# Mutating a minibinder against a DUF7768 domain-containing protein

The target is a protein containing DUF7768, a domain of unknown function, and the chain studied here may be only one domain of it.

Target sequence: MKKVYICSPYRPTGQNPEAERKRNVEKAQTACRLAIDAGYLPLAPHLYFTQMLNDDELFERFLGMAYGSLWLDEADEMWVIGTELSDGMKQELEYARKKNIPVTMKKV

Starting binder, 65 residues: QILLSKNFTFDASQKLLKKILKLQAKILSDSGGKLTAKARKKIRKEGSKEVKKEAKKADKKAAKQ

Backbone model:
Amino acid sequence: MKKVYICSPYRPTGQNPEAERKRNVEKAQTACRLAIDAGYLPLAPHLYFTQMLNDDELFERFLGMAYGSLWLDEADEMWVIGTELSDGMKQELEYARKKNIPVTMKKV
Amino acid sequence: QILLSKNFTFDASQKLLKKILKLQAKILSDSGGKLTAKARKKIRKEGSKEVKKEAKKADKKAAKQ
């Protein structure tokens, strides 16, 4: 079974942070369902680790990023969701290119 | 401030994680292999210290450019 890393925003940047975070989570979940329907195993660290780690605390944000990068090492592909790339998404994309992981842009 | 936005590269994050895991293993060993409340608190403190140190290095490198 092929594994696909879901690269999408999580952290709010605008003035309505709770609504933006909820929308970002919903968009990532929709991308995961799309991956399941396509026969992939979706890997979404930002949906998983943020349930146990406080993304607003420096060490815990670091742990989430570091463990997320290890999940990216296991991926066969990356799907980039949307067209506006957060700083975190830019790092994930740069890492995927360096590791020769195929990248596909997806709308959800 | 220490919480100023820093983007660790994934390579740097994985390297730092290896260092932190070594520190955790030592703390666990000193605690007799038991993940006590005291051991967990020390793991967090030492891990946070290492992350702050690496964040400062990233700030210094960015300011140099």
């Amino acid at each position: 079974m092929k594994k696909v890393y879901i690269c999408s925003p999580y952290r709010p940047t605008g003035q309505n942070p709770e609504a933006e975070r909820k929308r970002n989570v919903e968009k990532a979940q929709t991308a995961c369902r799309l991956a399941i329907d396509a026969g992939y195993l979706p890997l979404a660290p930002h949906l998983y680790f943020t349930q146990m780690l406080n993304d607003d605390e420096l060490f815990e944000r670091f742990l989430g990023m570091a463990y997320g990068s290890l999940w990216l090492d296991e991926a066969d592909e990356m799907w980039v969701i949307g067209t506006e790339l957060s700083d975190g998404m830019k790092q994930e994309l740069e890492y995927a290119r360096k590791k020769n992981i195929p990248v596909t842009m997806k709308k959800v | 401030q220490i919480l100023l936005s820093k983007n660790f590269t994934f390579d740097a994050s994985q390297k730092l994680l290896k260092k932190i895991l070594k520190l955790q293993a030592k703390i666990l060993s000193d605690s007799g292999g038991k993940l006590t409340a005291k051991a967990r608190k020390k793991i967090r403190k030492e891990g946070s210290k290492e992350v702050k140190k690496e964040a400062k290095k990233a700030d210094k490198k960015a300011a140099k450019q």

The site is largely helical. The target's Phe59, Phe62 and Ala66 offer a nonpolar surface, flanked by Glu57 and Glu60 on one side and Ser69, Asp73, Tyr95 and Lys98 on the other. The binder meets it with two helices, preceded by an N-terminal loop. All complexes described here are computer models, and all binding outcomes are predictions drawn from them. Each design mutates the parent sequence, the best binder so far.

## Asp11 to Trp, Gln14 to Arg and Gly47 to Tyr

The verdict on this triple mutation is a large predicted loss, with no reliable placement of the binder. In the parent, Asp11 forms a salt bridge with the target's Lys98, Gln14 hydrogen-bonds to its Ser69, Asp73 and Tyr95, and Gly47 grazes its Phe59. Disrupted polar contacts or added bulk could each be responsible.

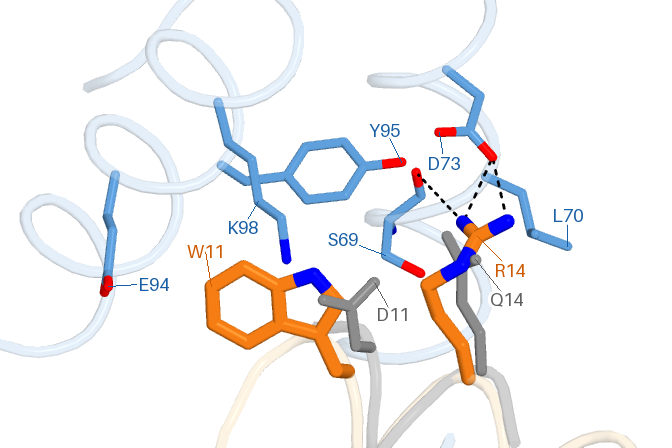
Gln14 to Arg and Asp11 to Trp near the target's Ser69, Asp73, Tyr95 and Lys98, with old side chains gray, new ones orange and target residues blue. These views use one predicted model apiece and draw its polar contacts as dashes; the text goes by what most predictions agree on, which may be fewer bonds.

## Leu17 to Trp and Arg44 to Lys

The form with both mutations is predicted to grip the target about as tightly as the parent sequence. Trp17, in the first helix, still rests on the target's Ala66 and also reaches Leu70, which the binder's Gln14 ceases to touch. Lys44, in the second helix, keeps the salt bridge to the target's Glu60 but only packs against Glu57. These small gains and losses may cancel.

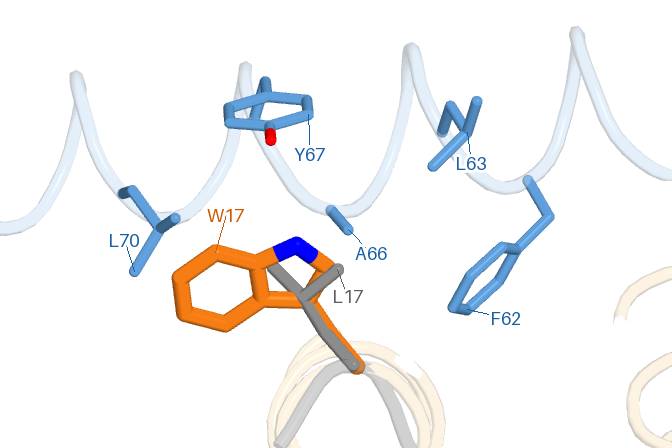
Leu17 to Trp beside the target's Phe62, Ala66 and Leu70.

## Gly47 to Trp and Ser48 to Ile

For this pair, predicted affinity is far lower than the parent's, and the modelled complex is uncertain. Both second-helix positions originally face the target's Phe59, Gly47 only marginally. Larger side chains may crowd that ring, although the two effects cannot be separated.

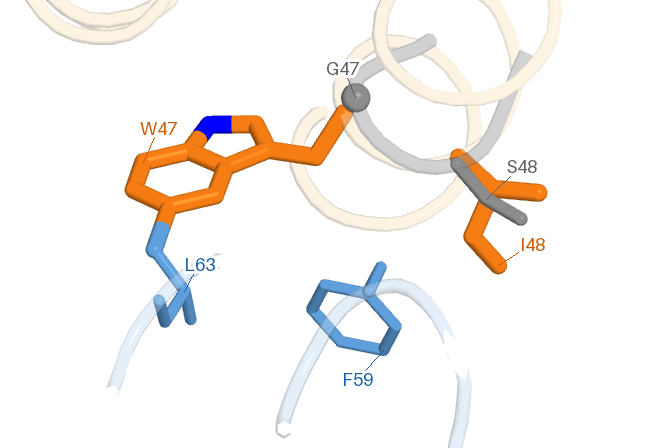
Gly47 to Trp and Ser48 to Ile near the target's Phe59 and Leu63.

## Asp11 to Tyr

Compared with the parent sequence, the binder carrying Asp11 to Tyr shows essentially no change in predicted affinity. The salt bridge with the target's Lys98 gives way to packing on its Tyr95, and the binder's Arg44 loses its bridge to the target's Glu60. A negative charge at position 11 therefore seems dispensable, perhaps because aromatic packing compensates.

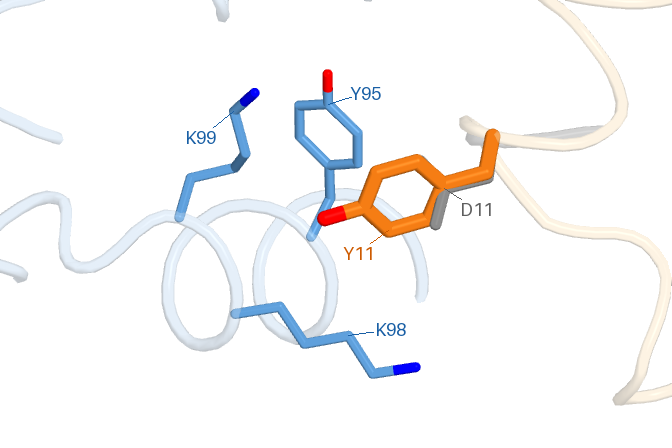
Asp11 to Tyr with the target's Tyr95, Lys98 and Lys99.

## Asn7 to His

Asn7 to His is predicted to be neutral. This loop residue only brushes the target's Gln91, and histidine makes no lasting contact, while the binder's Phe10 begins to pack on Gln91. The side chain at position 7 appears to contribute little.

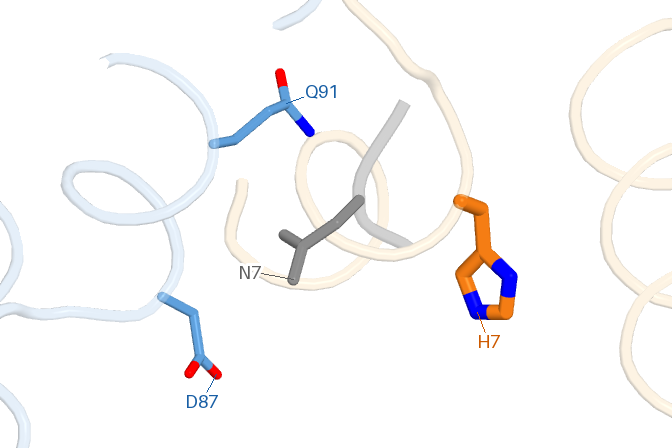
Asn7 to His near the target's Asp87 and Gln91.

## Phe8 to Trp, Leu17 to Asp and Arg44 to Asn

This form is expected to hold the target far less tightly, and it finds no dependable binding position. Asp17 puts a charge where leucine covered the target's Ala66, a plausible cost. Asn44 gives up the salt bridges to the target's Glu57 and Glu60, while Trp8 enlarges a loop residue that had little contact.

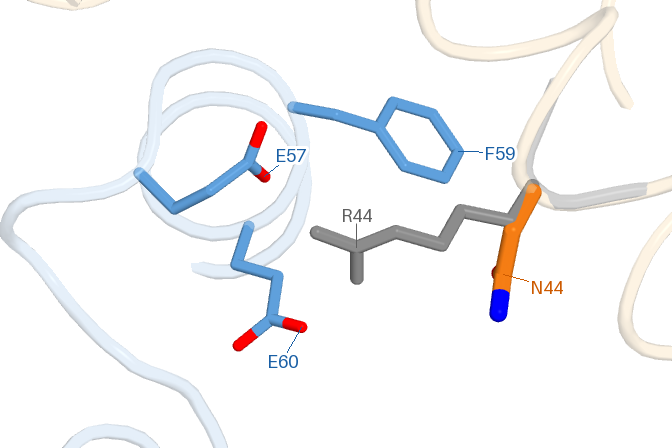
Arg44 to Asn, with the variant laid onto the earlier design's pose beside the target's Glu57, Phe59 and Glu60.

## Phe8 to Trp, Leu16 to Glu and Gly47 to Asn

With these three mutations, predicted affinity is lower, and the binder's placement is again unresolved. Leu16 packs against the target's Phe62 in the parent, and a carboxylate is a poor partner for that nonpolar ring. Trp8 and Asn47 may also contribute, since each adds bulk at the edge of the interface.

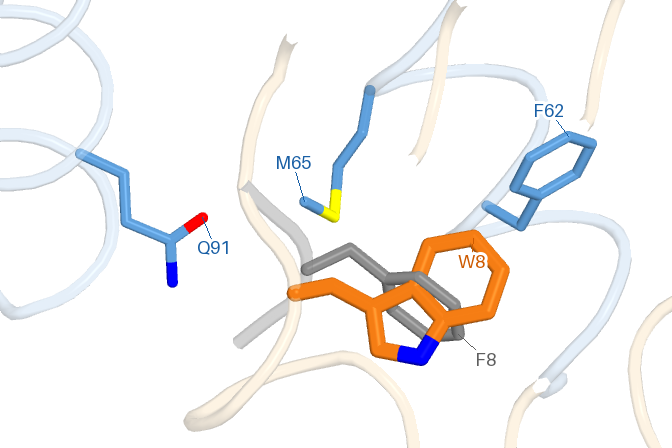
Phe8 to Trp near the target's Phe62, Met65 and Gln91.

## Ser13 to Glu, Leu17 to Met and Arg44 to Thr

Relative to the parent sequence, this binder shows a large loss of predicted affinity and yields no trustworthy complex. Ser13 and Leu17 both originally rest on the target's Ala66. Methionine preserves nonpolar character, whereas glutamate brings length and charge to a close contact, making it a reasonable suspect. Thr44 also removes the salt bridges, so the cause remains open.

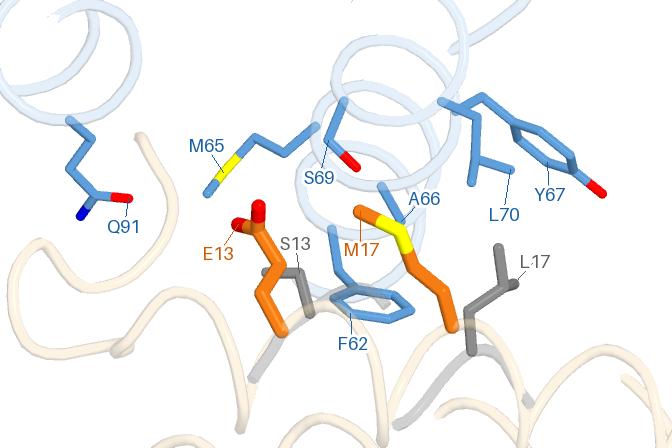
Leu17 to Met and Ser13 to Glu, with the variant laid onto the earlier design's pose near the target's Phe62, Ala66 and Leu70.

## Arg44 to Met

The prediction for Arg44 to Met is a gain. Methionine abandons the salt bridges to the target's Glu57 and Glu60 and packs against Phe59 and Glu60, while the binder's Leu4 picks up the target's Arg61. Exposed salt bridges often contribute little because water competes for the charges, so a long nonpolar side chain may serve better beside Phe59. This design becomes the parent sequence.

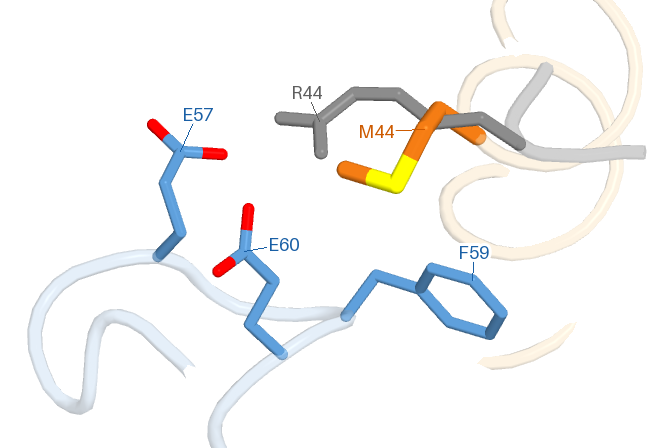
Arg44 to Met with the target's Glu57, Phe59 and Glu60.

## Gln1 to Leu and Phe10 to Trp

The doubly mutated form is predicted to grip less tightly. Leu1, like the glutamine before it, hardly reaches the target. Trp10 keeps the target's Ser69, Glu92 and Tyr95 and trades Met65 for Gly68, Leu72 and Gln91, but the binder's Ile20 loses the target's Phe62. The larger ring may displace the first helix, though its effect is not isolated.

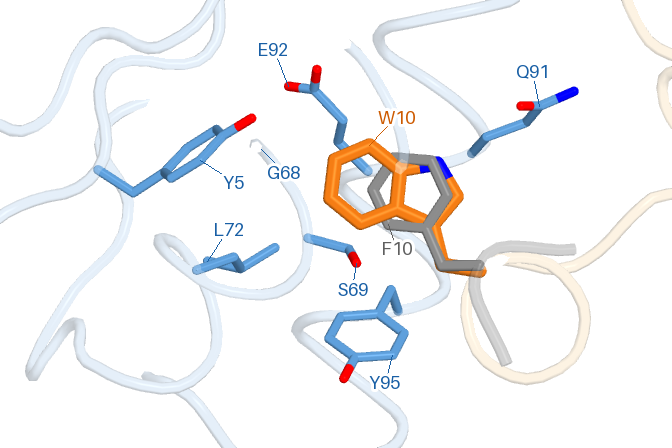
Phe10 to Trp among the target's Gly68, Ser69, Leu72, Gln91, Glu92 and Tyr95.

## Phe10 to Ser, Gln14 to Asn and Val51 to Ile

Predicted affinity for this variant is far below the parent's. Ser10 retains only the target's Tyr95, and the shorter Asn14 loses the hydrogen bonds to its Ser69, Asp73 and Tyr95. Ile51 packs on the target's Leu58, Phe59 and Phe62 as valine did. The loss thus probably arises in the first helix, at either or both positions.

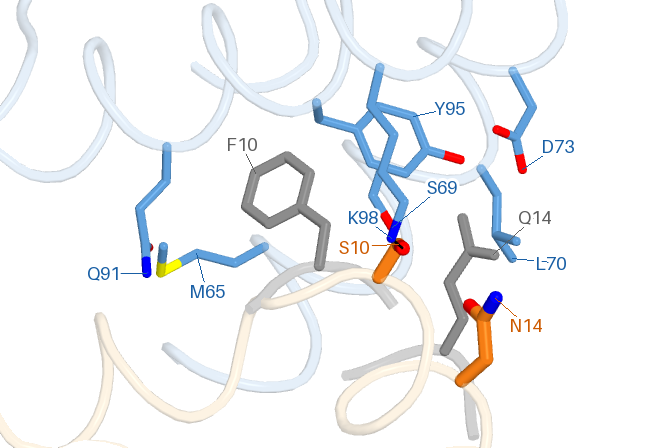
Phe10 to Ser and Gln14 to Asn facing the target's Met65, Ser69, Asp73 and Tyr95.

## Phe10 to Leu and Ser48 to Thr

In comparison to the parent sequence, the binder with both mutations gains predicted affinity. Leu10 keeps the target's Ser69, Glu92 and Tyr95 and exchanges Met65 for Gln91. Nearby, the backbone of the binder's Phe8 forms a hydrogen bond to Gln91, and its Asp11 packs on Tyr95. Thr48, like serine, only skims the target's Leu58 and Phe59. Leucine may fill its hollow while letting the loop settle, but neither mutation is tested alone. Both are carried forward.

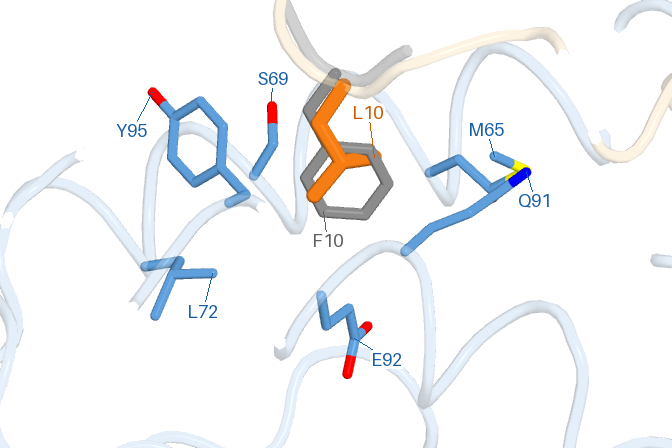
Phe10 to Leu with the target's Met65, Ser69, Gln91, Glu92 and Tyr95.

## Lys64 to Ala

Lys64 to Ala receives a neutral prediction. Neither side chain makes a persistent target contact from the end of the second helix. A backbone hydrogen bond appears between the binder's Ser5 and the target's Gln91, with no evident link to this distant mutation.

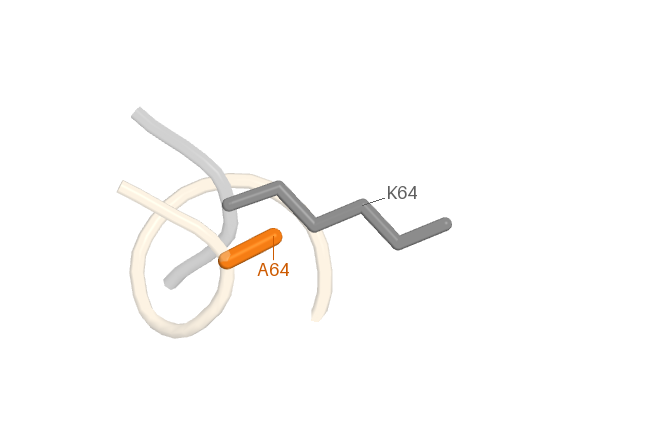
Lys64 to Ala, with no target residue close enough to be drawn.

## Lys6 to Ala, Ala12 to Asp and Ser13 to Ala

This form is predicted to grip the target more tightly. Ala13 keeps the contact with the target's Ala66 and adds Phe62, plausibly because a methyl group suits this nonpolar spot. Ala6 preserves a backbone hydrogen bond to the target's Gln91, and Asp12 makes no stable contact. The binder's loop also rearranges: Leu3 gains the target's Asp56, Leu58 and Arg61, while Ile2 loses Leu58 and Leu4 loses Arg61. Credit cannot be divided among the mutations, and all three enter the parent sequence.

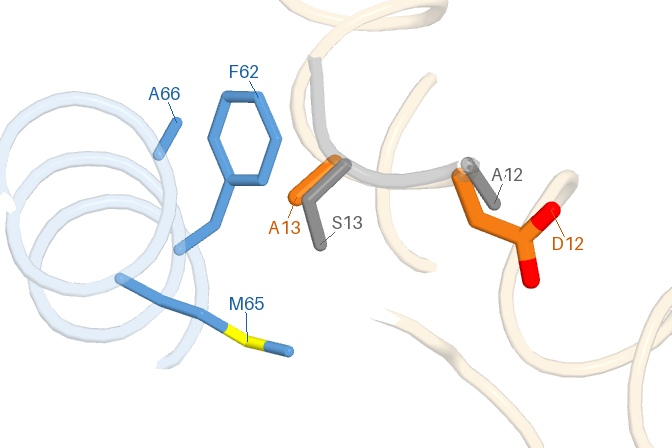
Ser13 to Ala and Ala12 to Asp near the target's Phe62, Met65 and Ala66.

## Ser5 to Gly

With Ser5 to Gly, predicted affinity is similar to the parent's. Serine lies at the fringe of the target's Gln91, whereas glycine forms a backbone hydrogen bond to it. Greater loop flexibility may offset the new bond.

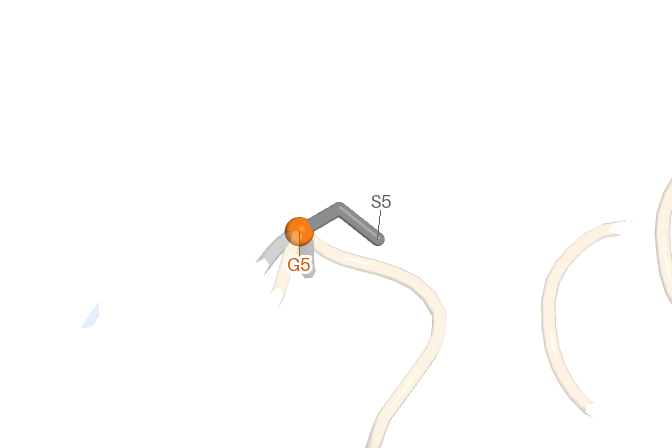
Ser5 to Gly, with no target residue near enough to appear.

## Leu3 to Phe and Thr48 to Lys

Against the parent sequence, the binder carrying this pair loses predicted affinity. Phe3 keeps only the target's Leu58, giving up Asp56 and Arg61, and the neighbouring Leu4 loses the target's Leu58 and Phe62. Lys48 forms a salt bridge with the target's Glu57 and packs on Phe59. Poorer loop packing may outweigh those additions, although lysine could carry its own cost.

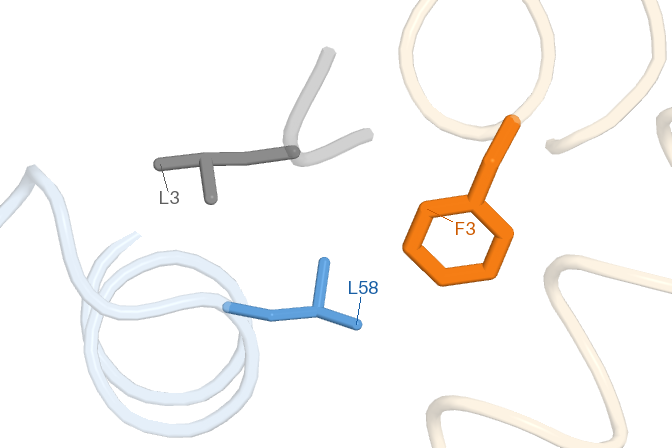
Leu3 to Phe beside the target's Leu58, with the old binder laid onto the new pose.

## The resulting binder and its target

The best design combines Lys6 to Ala, Phe10 to Leu, Ala12 to Asp, Ser13 to Ala, Arg44 to Met and Ser48 to Thr. It is predicted to bind far better than the starting binder, with a confidently modelled interface.

Final sequence: QILLSANFTLDDAQKLLKKILKLQAKILSDSGGKLTAKARKKIMKEGTKEVKKEAKKADKKAAKQ

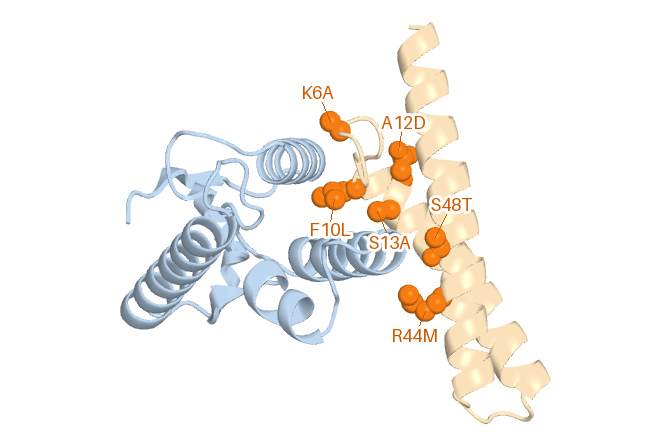
The whole final complex, with the target pale blue, the binder pale orange and side chains that differ from the start as orange spheres.

The predictions favor nonpolar cover for the target's Leu58, Phe59, Phe62 and Ala66, supplied by the binder's Leu16, Leu17, Ile20, Ile43, Met44 and Val51, with a small alanine at position 13. Methionine is preferred to arginine at position 44, the only gain traced to a single mutation. Beside the target's Tyr95, the favored binder has a medium-sized nonpolar residue at position 10 and keeps Gln14 for hydrogen bonds to the target's Ser69, Asp73 and Tyr95. Its loop packs through Leu3 and Leu4 and binds the target's Gln91 through the backbone. Position 11 accepts aspartate or tyrosine.

The predictions argue against acidic residues at binder positions 13, 16 and 17, replacing Gln14, enlarging Gly47, placing tryptophan or serine at 10, and adding bulk at 3, 8 or, beyond threonine, 48. These cautions are tentative, because each comes from designs carrying several mutations.